# Designing an antibody against nuclear transport factor 2

The antibody Fv studied here covers a patch of fish nuclear transport factor 2 made mostly of loops, with a helix end and parts of several strands. The patch mixes hydrophobic side chains, charged groups and exposed backbone.

Target sequence: MAEKPIWEQIGSGFVQHYYHQFDTDRVKLADLYTDASCLTWEGEGFQGKNAIMTKLNSLPFQTIQHSITAQDHHPTPDNCVMSMVMGQLKADQDQVMGFQQVFLLKNLDNKWVCTNDMFRLALHNFGA

Starting antibody: VH: QVQLQESGPGLVAPSQSLSITCTVSGFLLKKYNINWVRQPPGKGLEWLGMIWNQGITNYNSALKSRLSISKDNSKSQVFLKMNSLHTDDTARYYCARSSLLAIKYWGQGTTVTVSS VL: DIVLTQSPASLSASVGETVTITCRASGNLNYRLAWYQQKQGKSPQLLVYYTIRLKDGVPSRFSGSGSGTQYSLKINSLQPDDFGSYYCQHNSGLHTFGGGTKLEIK

Here is the predicted structure of the unmutated complex.
Amino acid sequence: MAEKPIWEQIGSGFVQHYYHQFDTDRVKLADLYTDASCLTWEGEGFQGKNAIMTKLNSLPFQTIQHSITAQDHHPTPDNCVMSMVMGQLKADQDQVMGFQQVFLLKNLDNKWVCTNDMFRLALHNFGA
Amino acid sequence: QVQLQESGPGLVAPSQSLSITCTVSGFLLKKYNINWVRQPPGKGLEWLGMIWNQGITNYNSALKSRLSISKDNSKSQVFLKMNSLHTDDTARYYCARSSLLAIKYWGQGTTVTVSS
Amino acid sequence: DIVLTQSPASLSASVGETVTITCRASGNLNYRLAWYQQKQGKSPQLLVYYTIRLKDGVPSRFSGSGSGTQYSLKINSLQPDDFGSYYCQHNSGLHTFGGGTKLEIK
Repeated sequence: MAEKPIWEQIGSGFVQHYYHQFDTDRVKLADLYTDASCLTWEGEGFQGKNAIMTKLNSLPFQTIQHSITAQDHHPTPDNCVMSMVMGQLKADQDQVMGFQQVFLLKNLDNKWVCTNDMFRLALHNFGA
Repeated sequence: QVQLQESGPGLVAPSQSLSITCTVSGFLLKKYNINWVRQPPGKGLEWLGMIWNQGITNYNSALKSRLSISKDNSKSQVFLKMNSLHTDDTARYYCARSSLLAIKYWGQGTTVTVSS
Repeated sequence: DIVLTQSPASLSASVGETVTITCRASGNLNYRLAWYQQKQGKSPQLLVYYTIRLKDGVPSRFSGSGSGTQYSLKINSLQPDDFGSYYCQHNSGLHTFGGGTKLEIK
């Protein structure tokens, strides 16, 4: 895989940056959202950078670590990148939780930003 | 070690105000959300409200007009105030810290009796 | 506001039996439901969160299940130490407890 499609390069770069920033200084994630962005977090909707960042900053932990298990990236007809992430997270000393997250990435002013964000903790009732 | 401890007045007269202090240790209060929950004698748990790590408050809609939750991060203290007490407000009052998905850490509670 | 209705309100069972307590919600909880045990005179203790996950140290004879508006707590091989009250709770911007289920051991 020495030569990857551009949307995979863009998506994987964004995903790496996003979780690194989330785990080290979550306040700075504001730079990755816009006033038009939307987040659905465990079924709850948030519109615009301010509401999104208020939600993410309200999450109650001192430390968190995300570990990516798999990610997939697609180009869109409108030159965006759709990225899907599956992984695990550990907040403080709590039990590890699986998660899934989807980003829609758009280039605005030569910067890749997230316009749509959907996050769910992974719960699997089959074989649970 | 995460700990929460409530301290309250014990006995309060009707129509007066209740003030309870939750003192926390083993974590930075500014990073977590703190709930207040009460339990009348022989009855179930009733959520009163929450103060979020950023200082925003949510209250039980039925009690909202009488409740105030505040905190002092530097003293590791959360405060519950309830005005216009009735005898029905007699209960054990708990403060409790949320984790990401649940209320995980509870104080031992303090009993408040509203009686003349 | 989400309303949680627990059933049964009280339950008697013998040691070794299996019991199930249910929690019905007035709206979709999106798996954000927890179960608490409270023994007489003690603080509530978390048993299960996110529908199925056991808190560390909780015996595996406890299990949670459900989705949408209907959730359950199951206790296999009931032990004497399991008597007490059980509460379901939804974690959202406004938190809600169920009315409770009192479990008595015969």

All structures and binding effects below are predictions, with no measurements behind them. Numbering runs sequentially along each chain rather than following an antibody scheme, and antibody residues are marked heavy or light.

The heavy chain meets target Asn57 to Gln62 and reaches toward target Met97 and Leu121. The light chain covers target Glu42, Gln95 and Leu123. Each trial modifies the current lead, initially the starting antibody.

## Trial 1: heavy Trp52Leu + light Arg32Tyr + light Tyr50Ile

Heavy Trp52 rests against target Ser58. Light Arg32 forms a salt bridge with target Glu44 but lies near the like-charged target Lys55. Light Tyr50 contacts target Glu42, Met97, Leu121 and Leu123, hydrogen bonding to Glu42 and the Leu121 backbone.

The variant scores far below the current lead and has no reliable pose. Removing two aromatic rings from the interface may be costly, but the three effects cannot be separated.

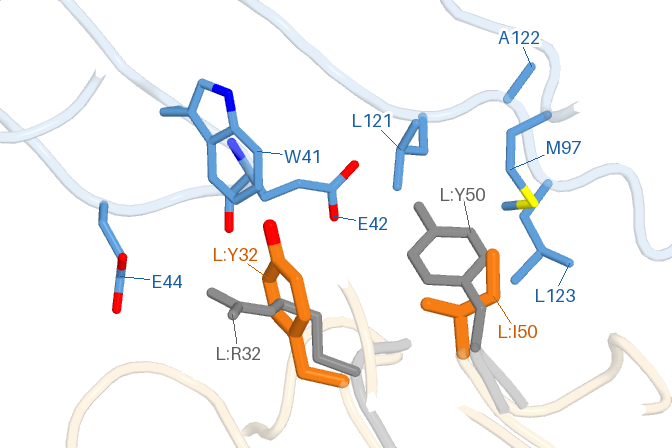
Light Arg32Tyr + light Tyr50Ile, overlaid on the earlier pose near target Glu42, Glu44 and Leu121, with old side chains gray, new ones orange and target residues blue. Each close-up shows one of several predicted models, with close polar atoms joined by dashes; the text counts only contacts that most of the models share.

## Trial 2: heavy Leu100Lys

Heavy Leu100, in CDR-H3, nestles against target Trp41 and Leu59. With lysine, the antibody is much less likely to bind, by the model, and cannot be placed with confidence. The probable cause is the cost of stripping water from a charged group among hydrophobic neighbors.

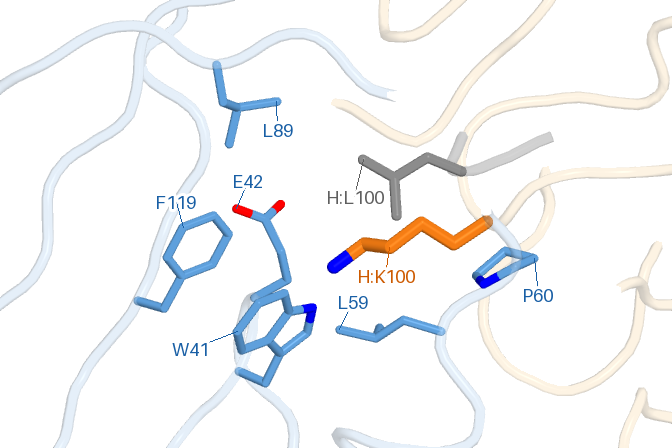
Heavy Leu100Lys beside target Trp41 and Leu59.

## Trial 3: light Lys55Ala

Light Lys55, in CDR-L2, only grazes target Gln95. The variant scores about level with the current lead and is not kept. Alanine makes the same marginal contact, suggesting that the long side chain contributes little.

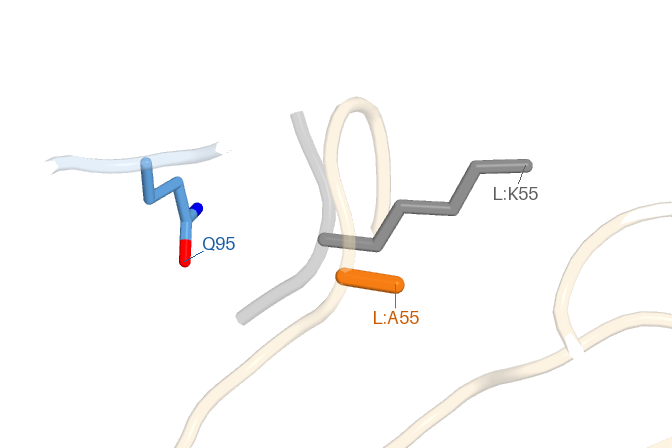
Light Lys55Ala near target Gln95.

## Trial 4: light Arg53Ile

Light Arg53, also in CDR-L2, hydrogen bonds to the target Val96 backbone and lies against target Met97. Isoleucine scores below the current lead and leaves the pose uncertain. Its side chain cannot donate a hydrogen bond, which may explain the loss.

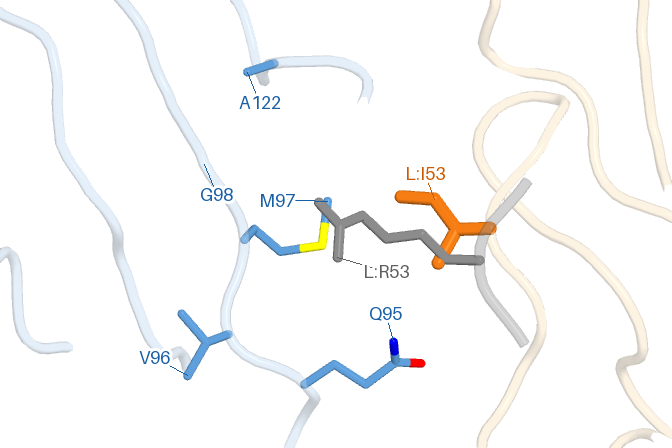
Light Arg53Ile with target Val96 and Met97.

## Trial 5: heavy Ser99Thr + light Asn30Asp + light Arg32Lys

Heavy Ser99 skims target Pro60 and Asp94. In CDR-L1, light Asn30 brushes target Glu42, Gly43 and Arg120, while light Arg32 pairs with target Glu44.

This combination scores above the current lead and replaces it. Light Asp30 gains a salt bridge to target Arg120, and light Lys32 contacts target Glu42 and hydrogen bonds to its backbone. Heavy Thr99 remains marginal. Better charge matching is a plausible reason, though no substitution is isolated.

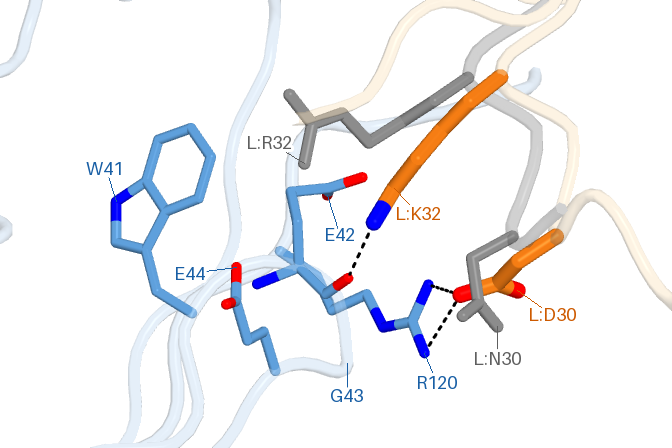
Light Arg32Lys + light Asn30Asp with target Glu42, Glu44 and Arg120.

## Trial 6: heavy Leu101Phe + light Lys55Ala

Heavy Leu101 sits on target Met97 and Leu121, while light Lys55 hardly reaches target Gln95.

The model rates the variant more likely to bind, and both substitutions are carried forward. Each position keeps its partners, although heavy Leu100 loses target Trp41 and heavy Lys104 loses its salt bridge to target Asp94. Since light Lys55Ala alone changed little in an earlier background, the gain probably comes from phenylalanine covering the hydrophobic patch more fully.

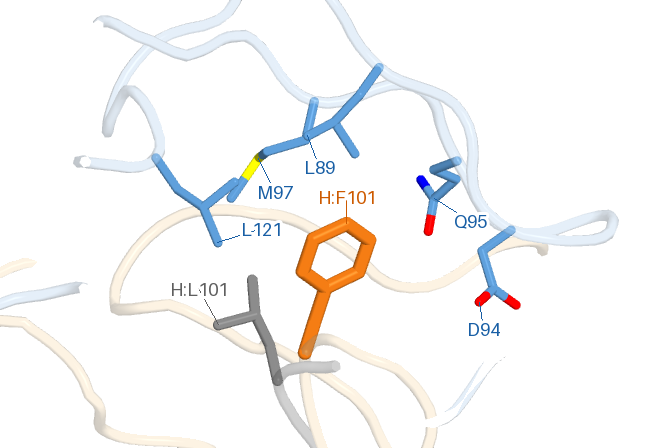
Heavy Leu101Phe among target Leu89, Met97 and Leu121.

## Trial 7: light Asp30Trp

Light Asp30 holds the salt bridge to target Arg120. The tryptophan variant scores far below the current lead, and its ring finds no stable contact. Losing the charge pair likely matters. The original asparagine also lacked that pair, so bulk may add a penalty.

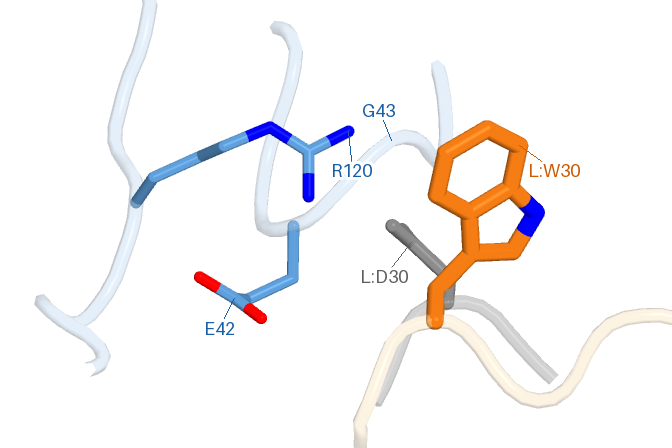
Light Asp30Trp near target Glu42, Gly43 and Arg120.

## Trial 8: heavy Tyr32Asp + light Asp30Ile + light Leu54Met

Heavy Tyr32, in CDR-H1, lies against target Pro60 and Phe61 and hydrogen bonds to target Asp92 and the Gln62 backbone. Light Asp30 pairs with target Arg120, and the light Leu54 backbone bonds to target Gln95.

Predicted binding becomes much less likely. Heavy Asp32 still reaches target Pro60 and Gln62 but brings negative charge beside target Asp92. Light Ile30 loses the salt bridge, while light Met54 keeps its backbone bond. Both electrostatic changes could contribute.

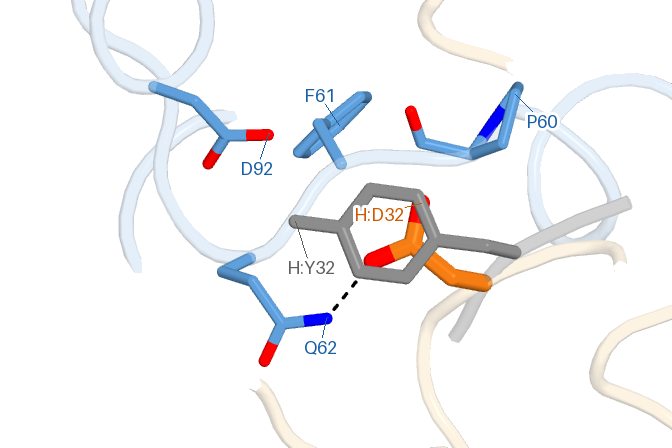
Heavy Tyr32Asp with target Pro60, Phe61, Gln62 and Asp92.

## Trial 9: light Asp56Thr

Light Asp56 leans on target Gln95, hydrogen bonding through both backbone and side chain. Threonine scores about the same, so the current lead stays. Only the backbone bond survives, implying that the side-chain contacts are dispensable.

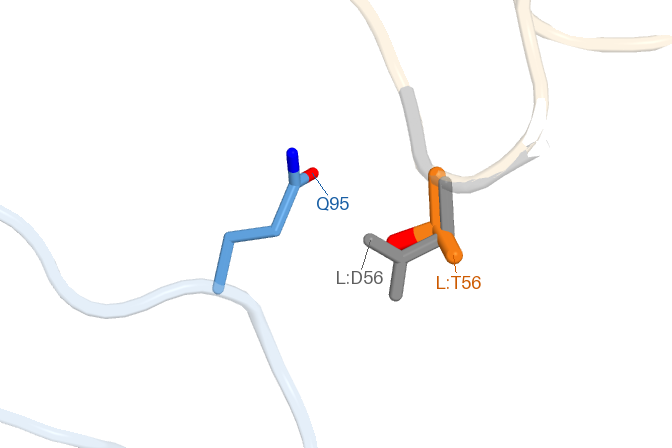
Light Asp56Thr beside target Gln95.

## Trial 10: heavy Asn53Asp + heavy Thr99Ser + light Thr51Ile

Heavy Asn53, in CDR-H2, hydrogen bonds to the backbone of target Asn57 and Ser58. Heavy Thr99 now rests on target Asp94, and light Thr51 has no persistent target contact.

The result scores far below the current lead. Heavy Asp53 still touches target Ser58 but loses both bonds, plausibly because aspartate cannot donate to backbone carbonyls. Heavy Ser99 makes only slight contact, light Ile51 has no lasting partner, and heavy Phe101 loses target Leu121. The cause may be shared among the substitutions.

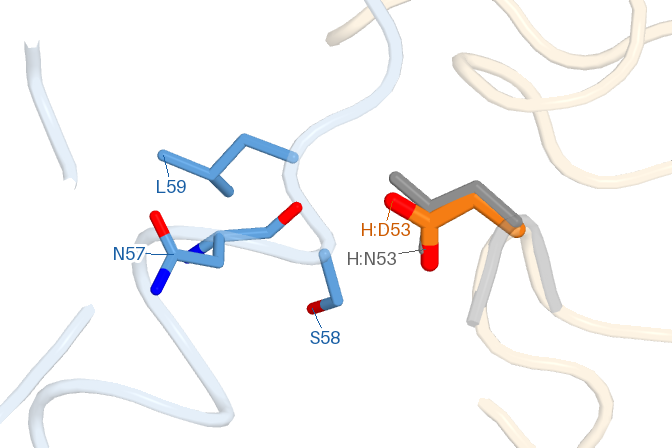
Heavy Asn53Asp with target Asn57, Ser58 and Leu59.

## Trial 11: light Lys32Tyr

Light Lys32 touches target Glu42 and bonds to its backbone. By the model, tyrosine makes binding much less likely, and no dependable pose emerges. This acidic loop accommodates both arginine and lysine, so it seems to prefer a flexible, positive side chain to a neutral ring.

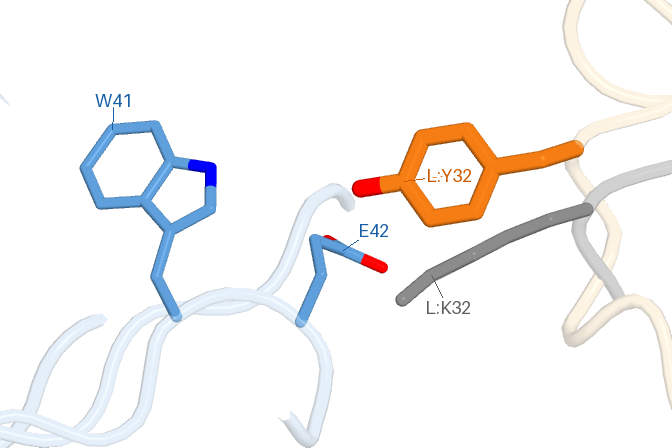
Light Lys32Tyr near target Trp41 and Glu42.

## Trial 12: heavy Tyr32His + heavy Arg97Lys + light Asp56Asn

Heavy Tyr32 links target Pro60, Phe61 and Gln62 with target Asp92, which heavy Arg97 just reaches. Light Asp56 bonds to target Gln95.

The variant scores on a par with the current lead and is set aside. Heavy His32 preserves the ring packing and the bond to target Asp92, heavy Lys97 has no stable contact, and light Asn56 keeps the interactions with target Gln95. Histidine appears to stand in for tyrosine, although offsetting effects are possible.

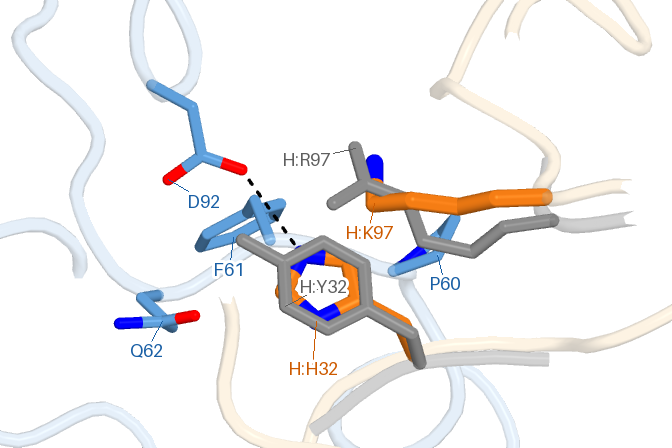
Heavy Tyr32His + heavy Arg97Lys with target Pro60, Phe61 and Asp92.

## Trial 13: heavy Asn53Leu + heavy Thr99Leu + light Tyr49Asn

Heavy Asn53 bonds to the target helix backbone, and heavy Thr99 touches target Asp94. Light Tyr49, a framework residue, hydrogen bonds to target Gln95 and lies against it and target Met97.

Together these score far below the current lead. Both leucines keep their packing partners, but heavy Leu53 forms no hydrogen bonds and light Asn49 scarcely reaches target Gln95. Heavy Leu100 and heavy Phe101 also lose target Leu59 and Met97, respectively. The interface seems to loosen at several points, with no single cause established.

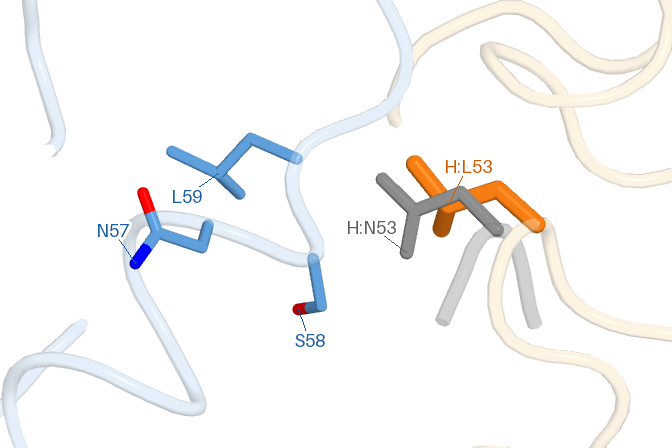
Heavy Asn53Leu beside target Asn57 and Ser58.

## Trial 14: heavy Asn33His

Heavy Asn33, in CDR-H1, makes only glancing contact with target Ser58 and Pro60. The histidine variant scores above the current lead and takes its place. Heavy His33 packs against both residues and hydrogen bonds to the target Ser58 backbone, so the larger polar ring probably fills unused space. Elsewhere, heavy Leu100 gains target Ala91, and light Asp56 loses its backbone bond to target Gln95.

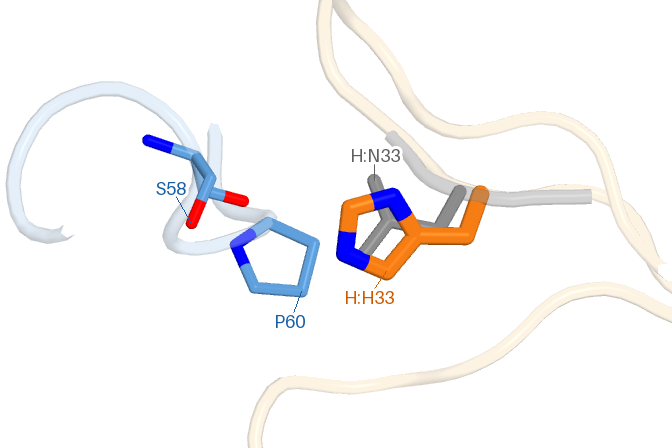
Heavy Asn33His with target Ser58 and Pro60.

## Trial 15: heavy Lys30Thr + heavy Gln54Asn + light Tyr31Leu

Heavy Lys30 has no regular partner, heavy Gln54 touches target Asn57, and light Tyr31 rests on target Leu123.

The model finds this variant less likely to bind. Heavy Thr30 stays unengaged, heavy Asn54 only skims target Thr54 and Ser58, and light Leu31 just grazes target Leu123. Heavy Asn53 also loses its bond to target Asn57. Shorter side chains may lack the necessary reach, though their effects are not separated.

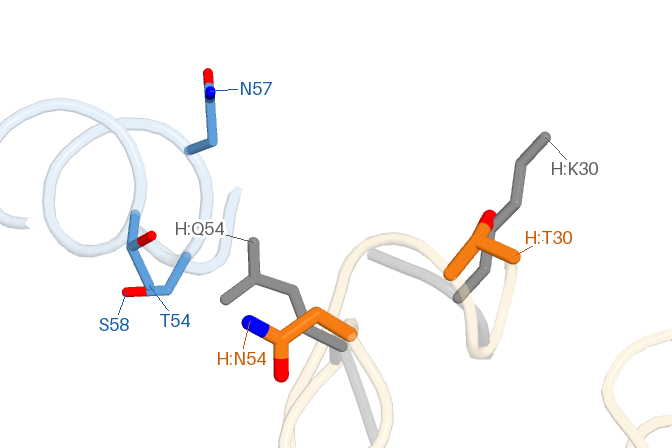
Heavy Gln54Asn + heavy Lys30Thr with target Thr54, Asn57 and Ser58.

## The resulting design

The best design comes from trial 14 and scores far above the start, with a confidently predicted interface. It carries heavy Asn33His + Ser99Thr + Leu101Phe and light Asn30Asp + Arg32Lys + Lys55Ala.

Final antibody: VH: QVQLQESGPGLVAPSQSLSITCTVSGFLLKKYHINWVRQPPGKGLEWLGMIWNQGITNYNSALKSRLSISKDNSKSQVFLKMNSLHTDDTARYYCARSTLFAIKYWGQGTTVTVSS VL: DIVLTQSPASLSASVGETVTITCRASGNLDYKLAWYQQKQGKSPQLLVYYTIRLADGVPSRFSGSGSGTQYSLKINSLQPDDFGSYYCQHNSGLHTFGGGTKLEIK

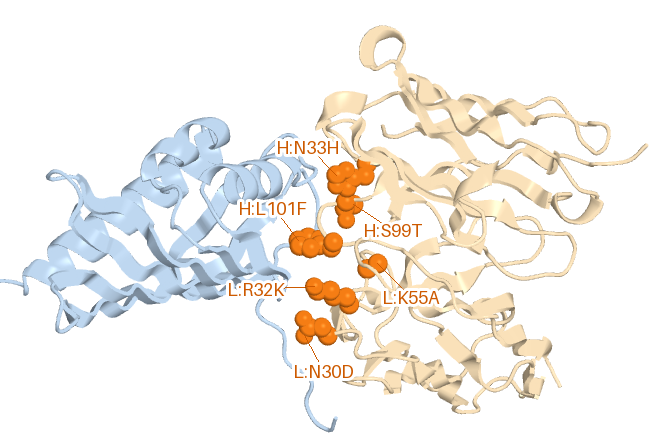
The final complex, with the target pale blue, the antibody pale orange and side chains that differ from the start as orange spheres.

## What this target wants

At the center, the predictions favor hydrophobic side chains: heavy Leu100 against target Leu59 and Ala91, and heavy Phe101 over target Leu89, Met97 and Leu121. Light Tyr49 and light Tyr50 extend this packing, though neither is tested alone.

Around that center, they favor polar rings at heavy 32 and 33 beside target Pro60, and hydrogen bond donors to the target backbone at heavy 53 and light 53. Complementary charges are also preferred, with aspartate at light 30 facing target Arg120 and a flexible positive residue at light 32 beside target Glu42. The side chains at light 55 and 56 appear more forgiving.

The predictions argue against putting charge at heavy 100, placing an acid beside target Asp92, replacing the charges at light 30 or 32 with bulky rings, and removing donors that reach the target backbone.